Nanobody variants against the flagellar protein FlbD

The nanobody covers a patch of the bacterial flagellar protein FlbD where a strand edge lies beside a helical face, mixing hydrophobic side chains with charged ones.

Target sequence: MIEVSRLNGKSFVMNCELIRFIESSPDTIITLVGGEKIMVRDSVEEVVQKTIQYRKRLYQEPLDAITAQNGGSRRDG

Starting nanobody: QVQLQESGGGLVQPGSSLRLSCAASGFTSIPLDEHWVRQAPGKGPEWVSIIDVKTGDTNYATSVKGRFSISRDNPSKTLYLQMNSLRPEDSAVYYCARTSLLYDGGRYYLLIFDYRGQGTQVTVSS

Predicted structure:
């Protein structure tokens, strides 16, 4: 989960594992795997950095974070 | 596109050490994190270790902390796993994986475990 800001400045929390891709034109537009689009004030780099920091916390705090995030199998590869 | 190739596995006795390598080729995406993951026969994948490519920060699964050490040689783009005090339960195929950022067609893609090689077999037996 990461905290991002809507264009009006209000924050909300989103599941960054649902991000399919991100566009900058000129606002940041996040497209989710379900096709939903979210416009945010955060830059592409900020969204990426927040996602990386979240994933690092999963490996450092596995009990709390893994239990909360185990909504689907994402480890095939 | 990124290609990952693991090497350095083998058959060893308990208490031995091994050093695994992962060579990366293809530069169509920017690496963010690199990982070691292992899979024993008939089991799901188990995360082992992570390194942040930019900062060098590392973390480990509790089952290997203190025995394994992850590192990366950034000029050669080679990821390593030093495995000490090996135990039979460490037997698995070891894979490297990465999280990377791809820019294509005006879109940024966050690729989680974007490539996985053939793996390298580690067998620890008496």
């Amino acid at each position: 989960m990461i905290e991002v800001s809507r264009l009006n400045g209000k924050s909300f929390v989103m599941n960054c594992e649902l991000i399919r891709f991100i566009e900058s034109s000129p606002d940041t537009i996040i497209t989710l795997v379900g096709g939903e689009k979210i416009m945010v004030r955060d830059s592409v780099e900020e969204v990426v950095q927040k996602t990386i920091q979240y994933r690092k916390r999963l490996y450092q705090e596995p009990l709390d974070a893994i239990t909360a995030q185990n909504g689907g199998s994402r480890r095939d590869g | 596109q990124v290609q990952l190739q693991e090497s350095g596995g083998g058959l060893v006795q308990p208490g031995s050490s091994l050093r695994l390598s992962c060579a990366a080729s293809g530069f169509t995406s920017i690496p963010l994190d690199e990982h070691w993951v292992r899979q024993a026969p008939g089991k799901g994948p188990e995360w082992v270790s992570i390194i942040d490519v930019k900062t060098g920060d590392t973390n480990y699964a509790t089952s290997v902390k203190g025995r394994f050490s992850i590192s990366r040689d950034n000029p050669s783009k080679t990821l390593y796993l030093q495995m000490n005090s090996l135990r039979p339960e460490d037997s698995a195929v070891y894979y490297c994986a990465r999280t990377s950022l791809l820019y294509d067609g005006g879109r940024y893609y966050l690729l989680i475990f974007d490539y996985r090689g053939q793996g390298t077999q580690v067998t620890v037996s008496s």

All structures here are computed, and every verdict on binding is a prediction drawn from a modelled interface, not a measurement. Numbering is sequential along each chain and follows no antibody scheme. Each mutant is made from and compared with the template, the best design so far.

The first mutant is I112F, in CDR3, where the isoleucine rests against target R55. It scores above the starting design and becomes the template. The phenylalanine keeps that contact, while binder D33 gains a salt bridge to target K56 and binder L110 reaches target V48. The ring may offer the long arginine side chain a broader surface.

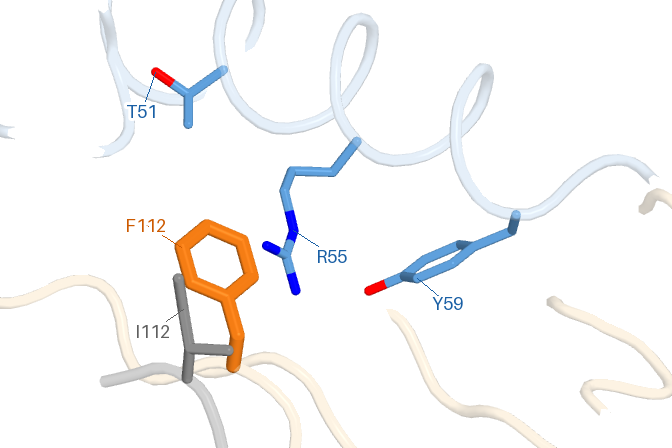
I112F beside target T51, R55 and Y59, with the old side chain gray, the new one orange and target residues blue. Each close-up shows one of several predicted models, with close polar atoms joined by dashes; the description keeps to bonds found in a majority of the models.

D33L+L110F changes a CDR1 aspartate paired with target K56 and a CDR3 leucine touching target V48 and T51. The modelled interface improves, and both changes are kept. In a shifted pose, L33 lies against target I52 and K56, and F110 extends its contacts to target I19 and I22. Target K56 loses binder I50 but gains a salt bridge from binder D57. Greater hydrophobic burial is a plausible cause, though neither change can be credited alone.

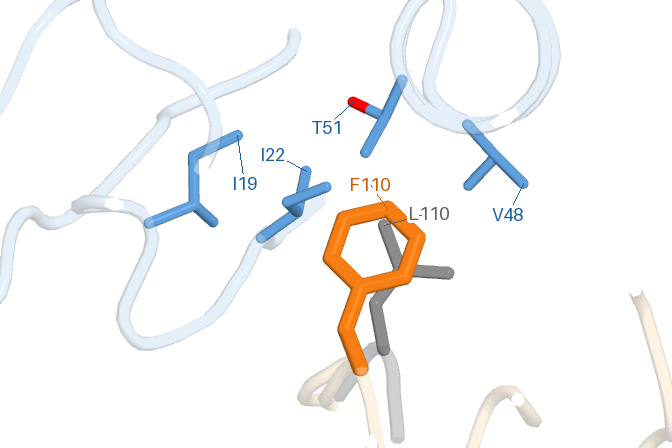
L110F among target I19, I22, V48 and T51.

In L32I+N59S, the original leucine touches target V48 and I52, and the asparagine touches target Q60. This mutant is a poorer predicted binder, so the template stays. I32 retains only target I52, and S59 hardly reaches Q60. Both changes thin the packing, and either could account for the loss.

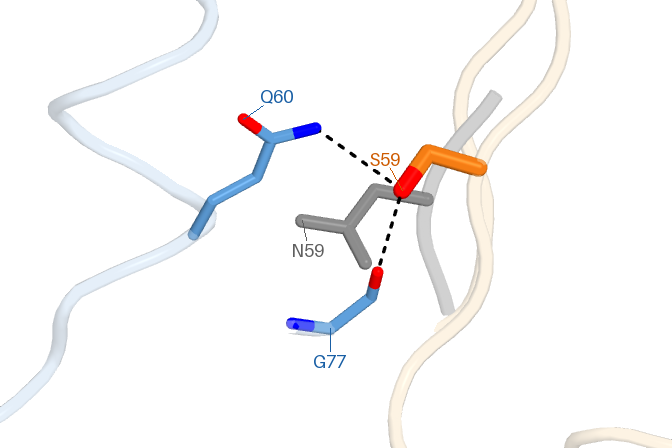
N59S with target Q60 and G77.

L33G removes the CDR1 side chain lying against target I52 and K56. It scores far below the template, and the model cannot place the nanobody reliably. Glycine probably leaves a gap over the helix and may also loosen the loop.

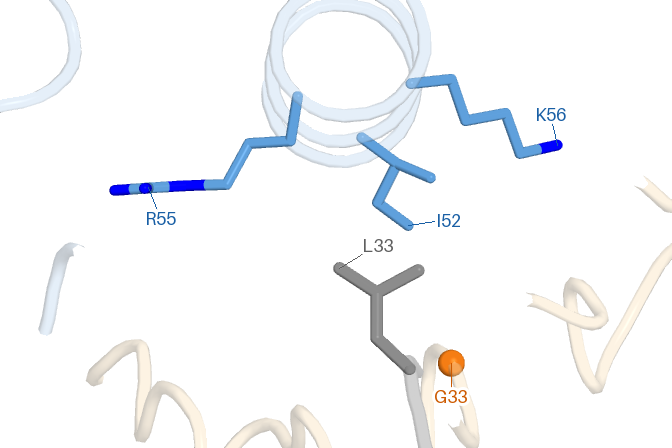
L33G near target I52, R55 and K56.

R107K replaces a CDR3 arginine that lies along target F21 and E23 and forms a salt bridge with the latter. Predicted binding is about unchanged, and arginine stays. Lysine touches both residues without the salt bridge, suggesting that this charge pair adds little.

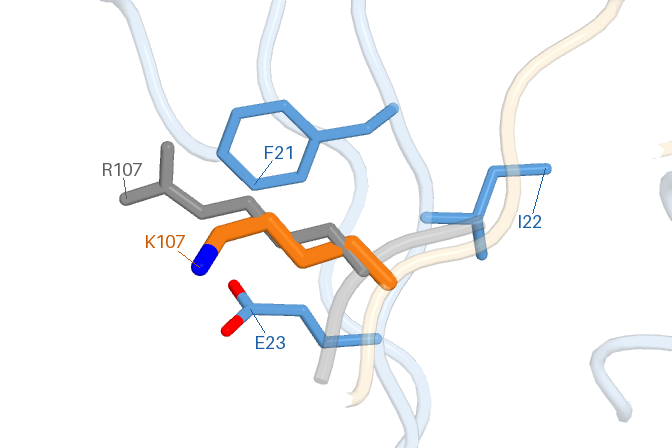
R107K alongside target F21, I22 and E23.

T99Y enlarges a CDR3 residue that only grazes target I52. The result is a better predicted binder and the new template. The pose adjusts, with tyrosine settling against target T51 and R55 as binder F112 gives up its packing on R55. The gain may come from engaging a part of the helix that threonine does not reach.

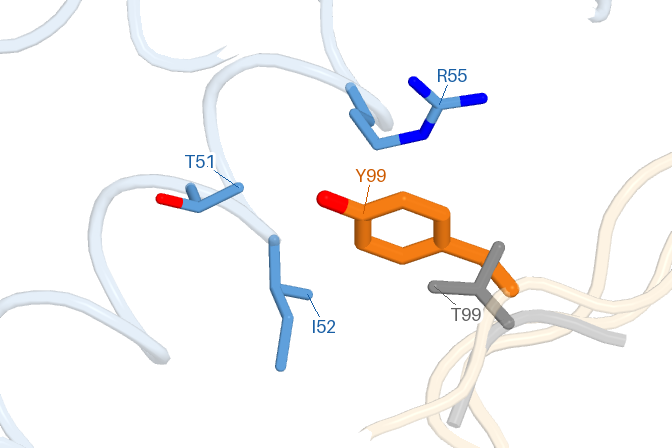
T99Y with target T51, I52 and R55.

G106H adds a side chain where CDR3 just brushes target I22 and E23. The mutant scores about level with the template and is not adopted. Histidine forms a hydrogen bond to target E23 in an altered pose. Such a bond may bring little net benefit when both partners could otherwise bond to water.

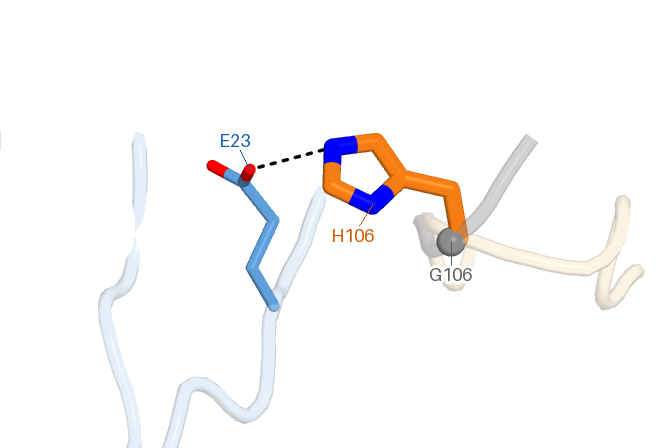
G106H next to target E23.

Y99D+F112S replaces two binder rings, the tyrosine on target T51 and R55 and the phenylalanine now only skimming R55. The modelled interface deteriorates. The nanobody moves, with D99 forming a salt bridge and S112 a hydrogen bond to target R55. These polar links apparently fail to make up for the lost nonpolar surface, although this mutant cannot separate the two changes.

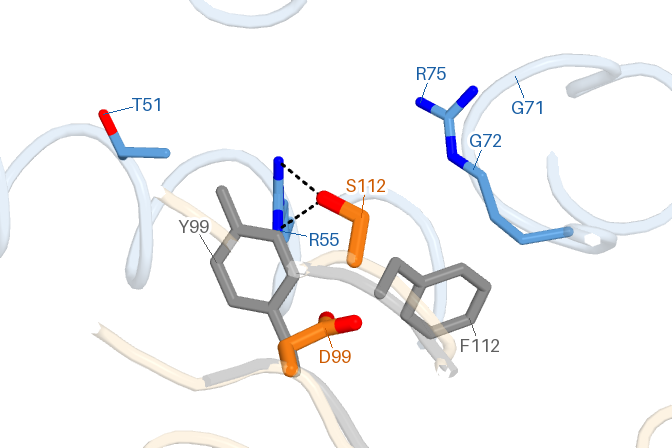
Y99D+F112S with target T51, R55, G71, G72 and R75.

Y108F takes the hydroxyl off a CDR3 tyrosine that sits on target I22 and V44 and shares a backbone hydrogen bond with I22. The modelled interface holds steady, and the template keeps tyrosine. Phenylalanine preserves all these contacts, so the hydroxyl looks dispensable.

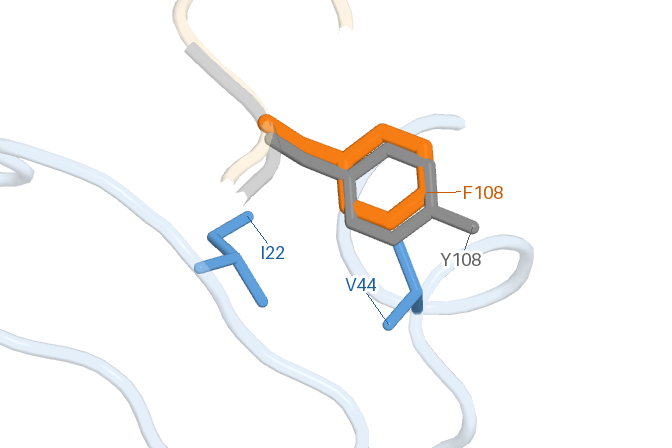
Y108F against target I22 and V44.

Y99E puts an acid in place of the ring that contacts target T51 and R55. It is about as good a predicted binder as the template, which remains in place. Glutamate forms a salt bridge with R55 and the pose shifts. Binder F112 picks up target E17 and T51, binder N59 bonds to the backbone of target Y59, and binder L33 leaves target I52. Charge pairing and the rearranged contacts seem to compensate for the ring.

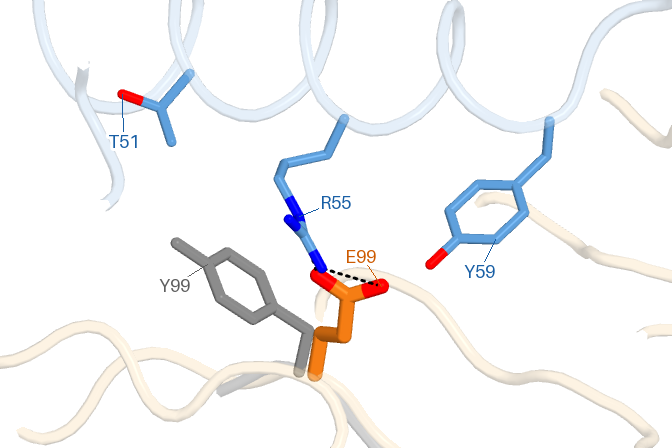
Y99E near target T51, R55 and Y59.

I50E changes a CDR2 isoleucine resting on target Y59. The modelled interface deteriorates sharply. In the resulting pose, glutamate makes only glancing contact with target K56 and Y59. The likely cost is lost hydrophobic packing, together with a charge placed by an aromatic ring without a salt bridge to offset it.

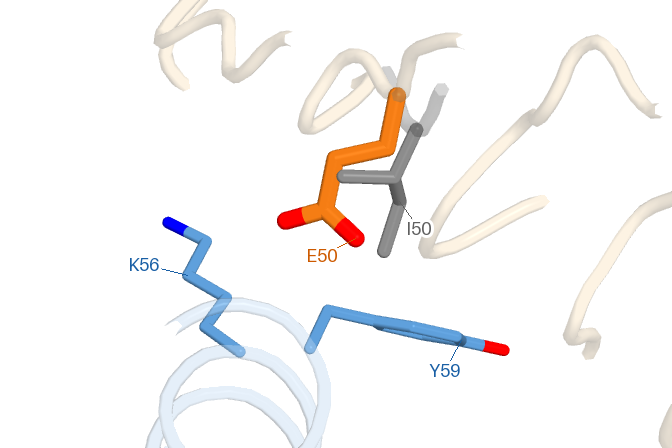
I50E beside target K56 and Y59.

D52Y replaces the CDR2 aspartate that sits against target K56 and pairs with its charge. This is a much poorer predicted binder. Tyrosine contacts target I52 and K56, but the nanobody shifts, and K56 also loses its packing with binder L33 and its salt bridge with binder D57. Added bulk appears to be no substitute for the acidic surroundings of this lysine.

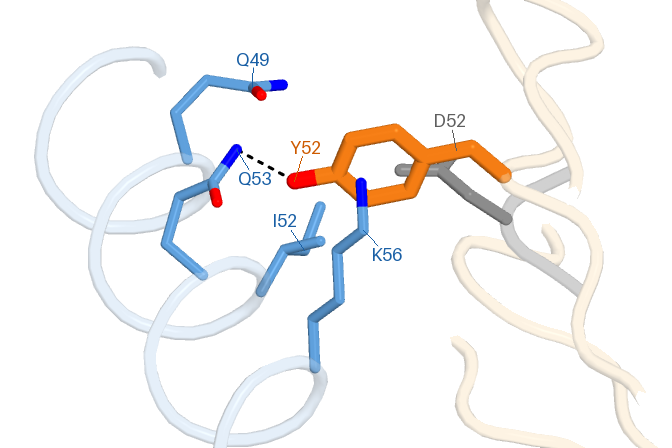
D52Y with target Q49, I52, Q53 and K56.

R107W+Y108H alters neighbours along the target strand: the arginine contacts target F21 and E23, and the tyrosine contacts target I22 and V44. The pair scores far below the template. W107 now makes a backbone hydrogen bond with target S24, H108 moves onto F21 and E23, and binder Y109 takes over the backbone bond to I22. Binder L101 loses target V48, and binder F110 loses target I19. The loop seems to slip by one residue, at the expense of nearby packing, and either change could be responsible.

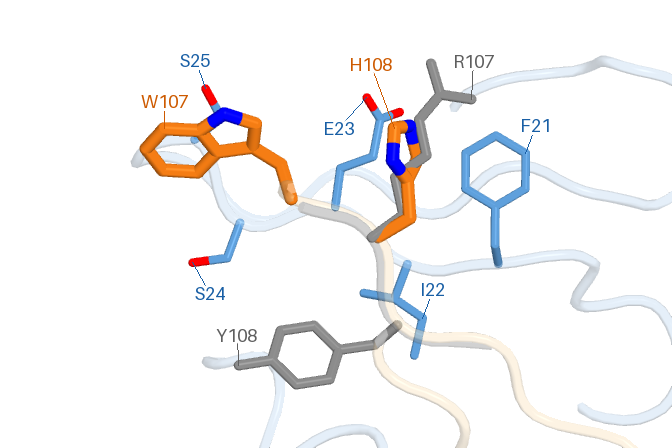
R107W+Y108H along target F21 through S25, with the old binder laid onto the new pose.

L101R exchanges the CDR3 leucine on target V48 for arginine. Predicted binding is far poorer, and no dependable pose emerges. There are thus no new contacts to interpret, but a long, charged side chain is probably ill suited to this hydrophobic spot.

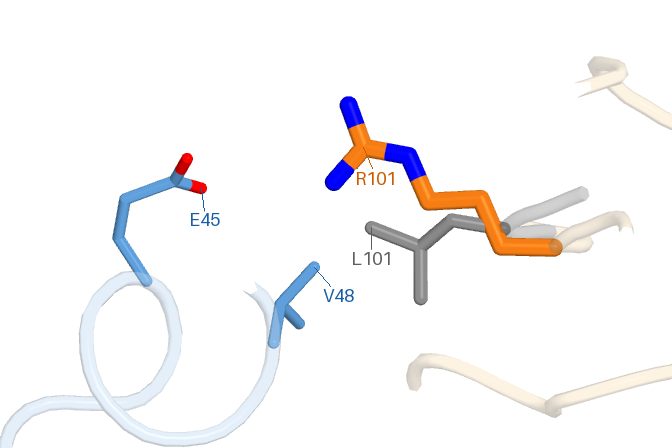
L101R near target E45 and V48.

Y99D, now on its own, replaces the tyrosine lying on target T51 and R55. It scores about the same as the template and is not carried forward. Like glutamate, aspartate pairs with R55 in a shifted pose, where binder F112 meets target E17 and T51 and binder N59 bonds to the backbone of target Y59. This points to F112S as the liability in Y99D+F112S, at least once the tyrosine is gone.

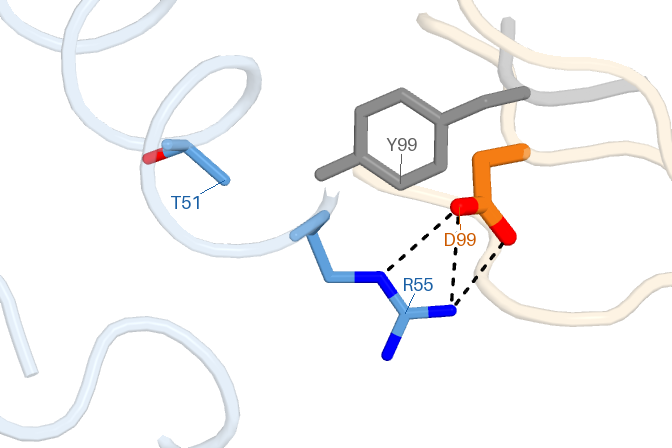
Y99D with target T51 and R55.

Y108Q substitutes glutamine for the tyrosine that covers target I22 and V44 and bonds to the I22 backbone. The modelled interface deteriorates greatly. Q108 moves to target F21 and E23, displacing binder R107, while binder Y109 takes the bond to I22 and binder L101 leaves target V48. The slip resembles that of R107W+Y108H, suggesting that a large hydrophobic ring at 108 holds the loop in register. Even a backbone bond can depend on the side chain.

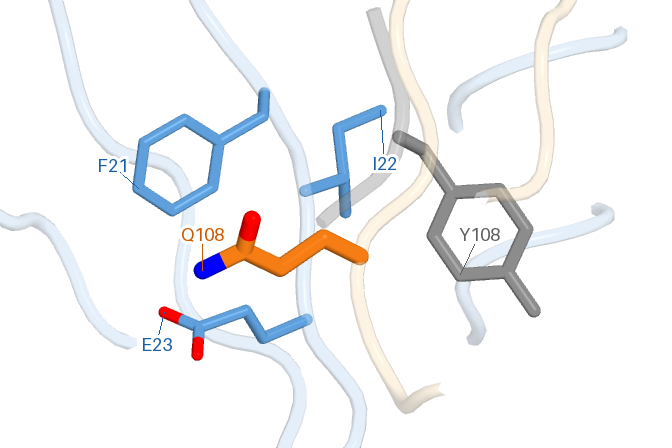
Y108Q beside target F21, I22 and E23, with the old binder laid onto the new pose.

F110L restores leucine where phenylalanine touches target I19, I22, V48 and T51. There is little difference in predicted binding, and F110 stays. The pose shifts, leucine contacts only target I19, and binder Y99 gains a hydrogen bond to target T51. The contacts do not readily explain why so much packing can be spared. The result hints that D33L matters more in D33L+L110F, though the template has since changed.

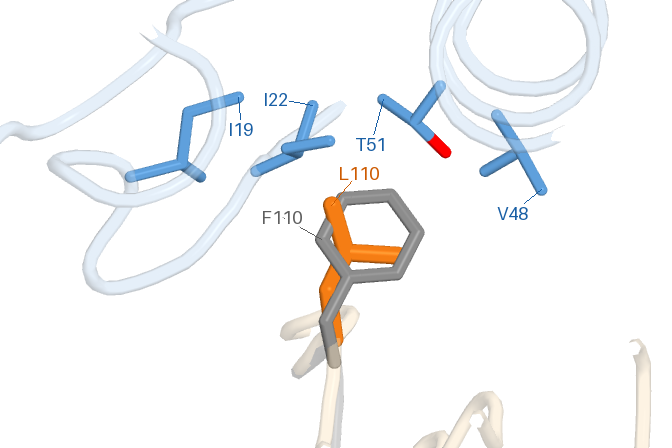
F110L among target I19, I22, V48 and T51.

L101Y+Y108W enlarges both the leucine on target V48 and the tyrosine on target I22 and V44. The mutant is a far poorer predicted binder. In the shifted pose, W108 keeps the backbone bond and the V44 contact but no longer packs against I22. Y101 finds no stable partner, and binder F110 loses target I19. Crowding is a possible cause, with the share of each change unresolved.

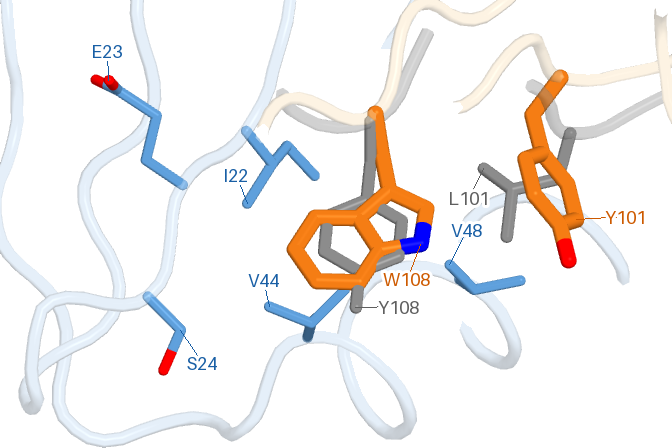
L101Y+Y108W with target I22, E23, S24, V44 and V48.

D52R reverses the charge of the binder aspartate paired with target K56. It scores far below the template, and its placement on the target is uncertain. Repulsion from the lysine is likely, and together with D52Y this suggests that the position favors a small acidic residue.

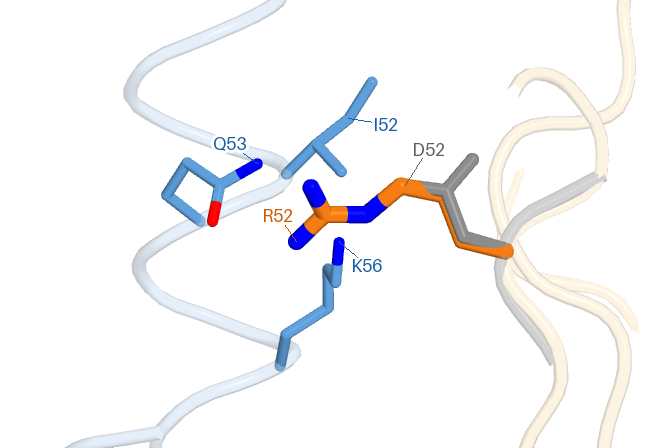
D52R near target I52, Q53 and K56, with the mutant laid onto the earlier design's pose.

The best design overall carries D33L+T99Y+L110F+I112F. It is a far better predicted binder than the start, and its interface is modelled with confidence.

Final nanobody: QVQLQESGGGLVQPGSSLRLSCAASGFTSIPLLEHWVRQAPGKGPEWVSIIDVKTGDTNYATSVKGRFSISRDNPSKTLYLQMNSLRPEDSAVYYCARYSLLYDGGRYYFLFFDYRGQGTQVTVSS

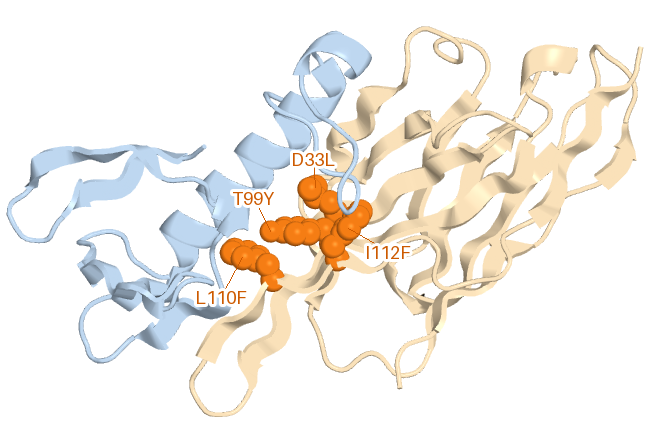
The whole final complex, with the target pale blue, the binder pale orange and side chains that differ from the start as orange spheres.

Along the FlbD helix, the predictions favor aliphatic side chains: binder L32, L33 and L101 over target V48 and I52, and binder I50 joining H35 and W47 around target Y59. They also favor an acid at binder position 52, which pairs with target K56 alongside binder D57. Target R55 is served about equally by tyrosine, aspartate or glutamate at binder position 99, with phenylalanine the preferred residue tried at 112.

At the strand edge, the predictions favor tyrosine or phenylalanine at binder position 108, covering target I22 and V44 and maintaining the backbone pairing. There is more freedom nearby, where the binder tolerates histidine at 106, lysine at 107 or leucine at 110. The binder changes to avoid, by these predictions, are glycine at 33, glutamate at 50, arginine at 101, a bulky or positive residue at 52, glutamine at 108, and removing the rings at 99 and 112 together.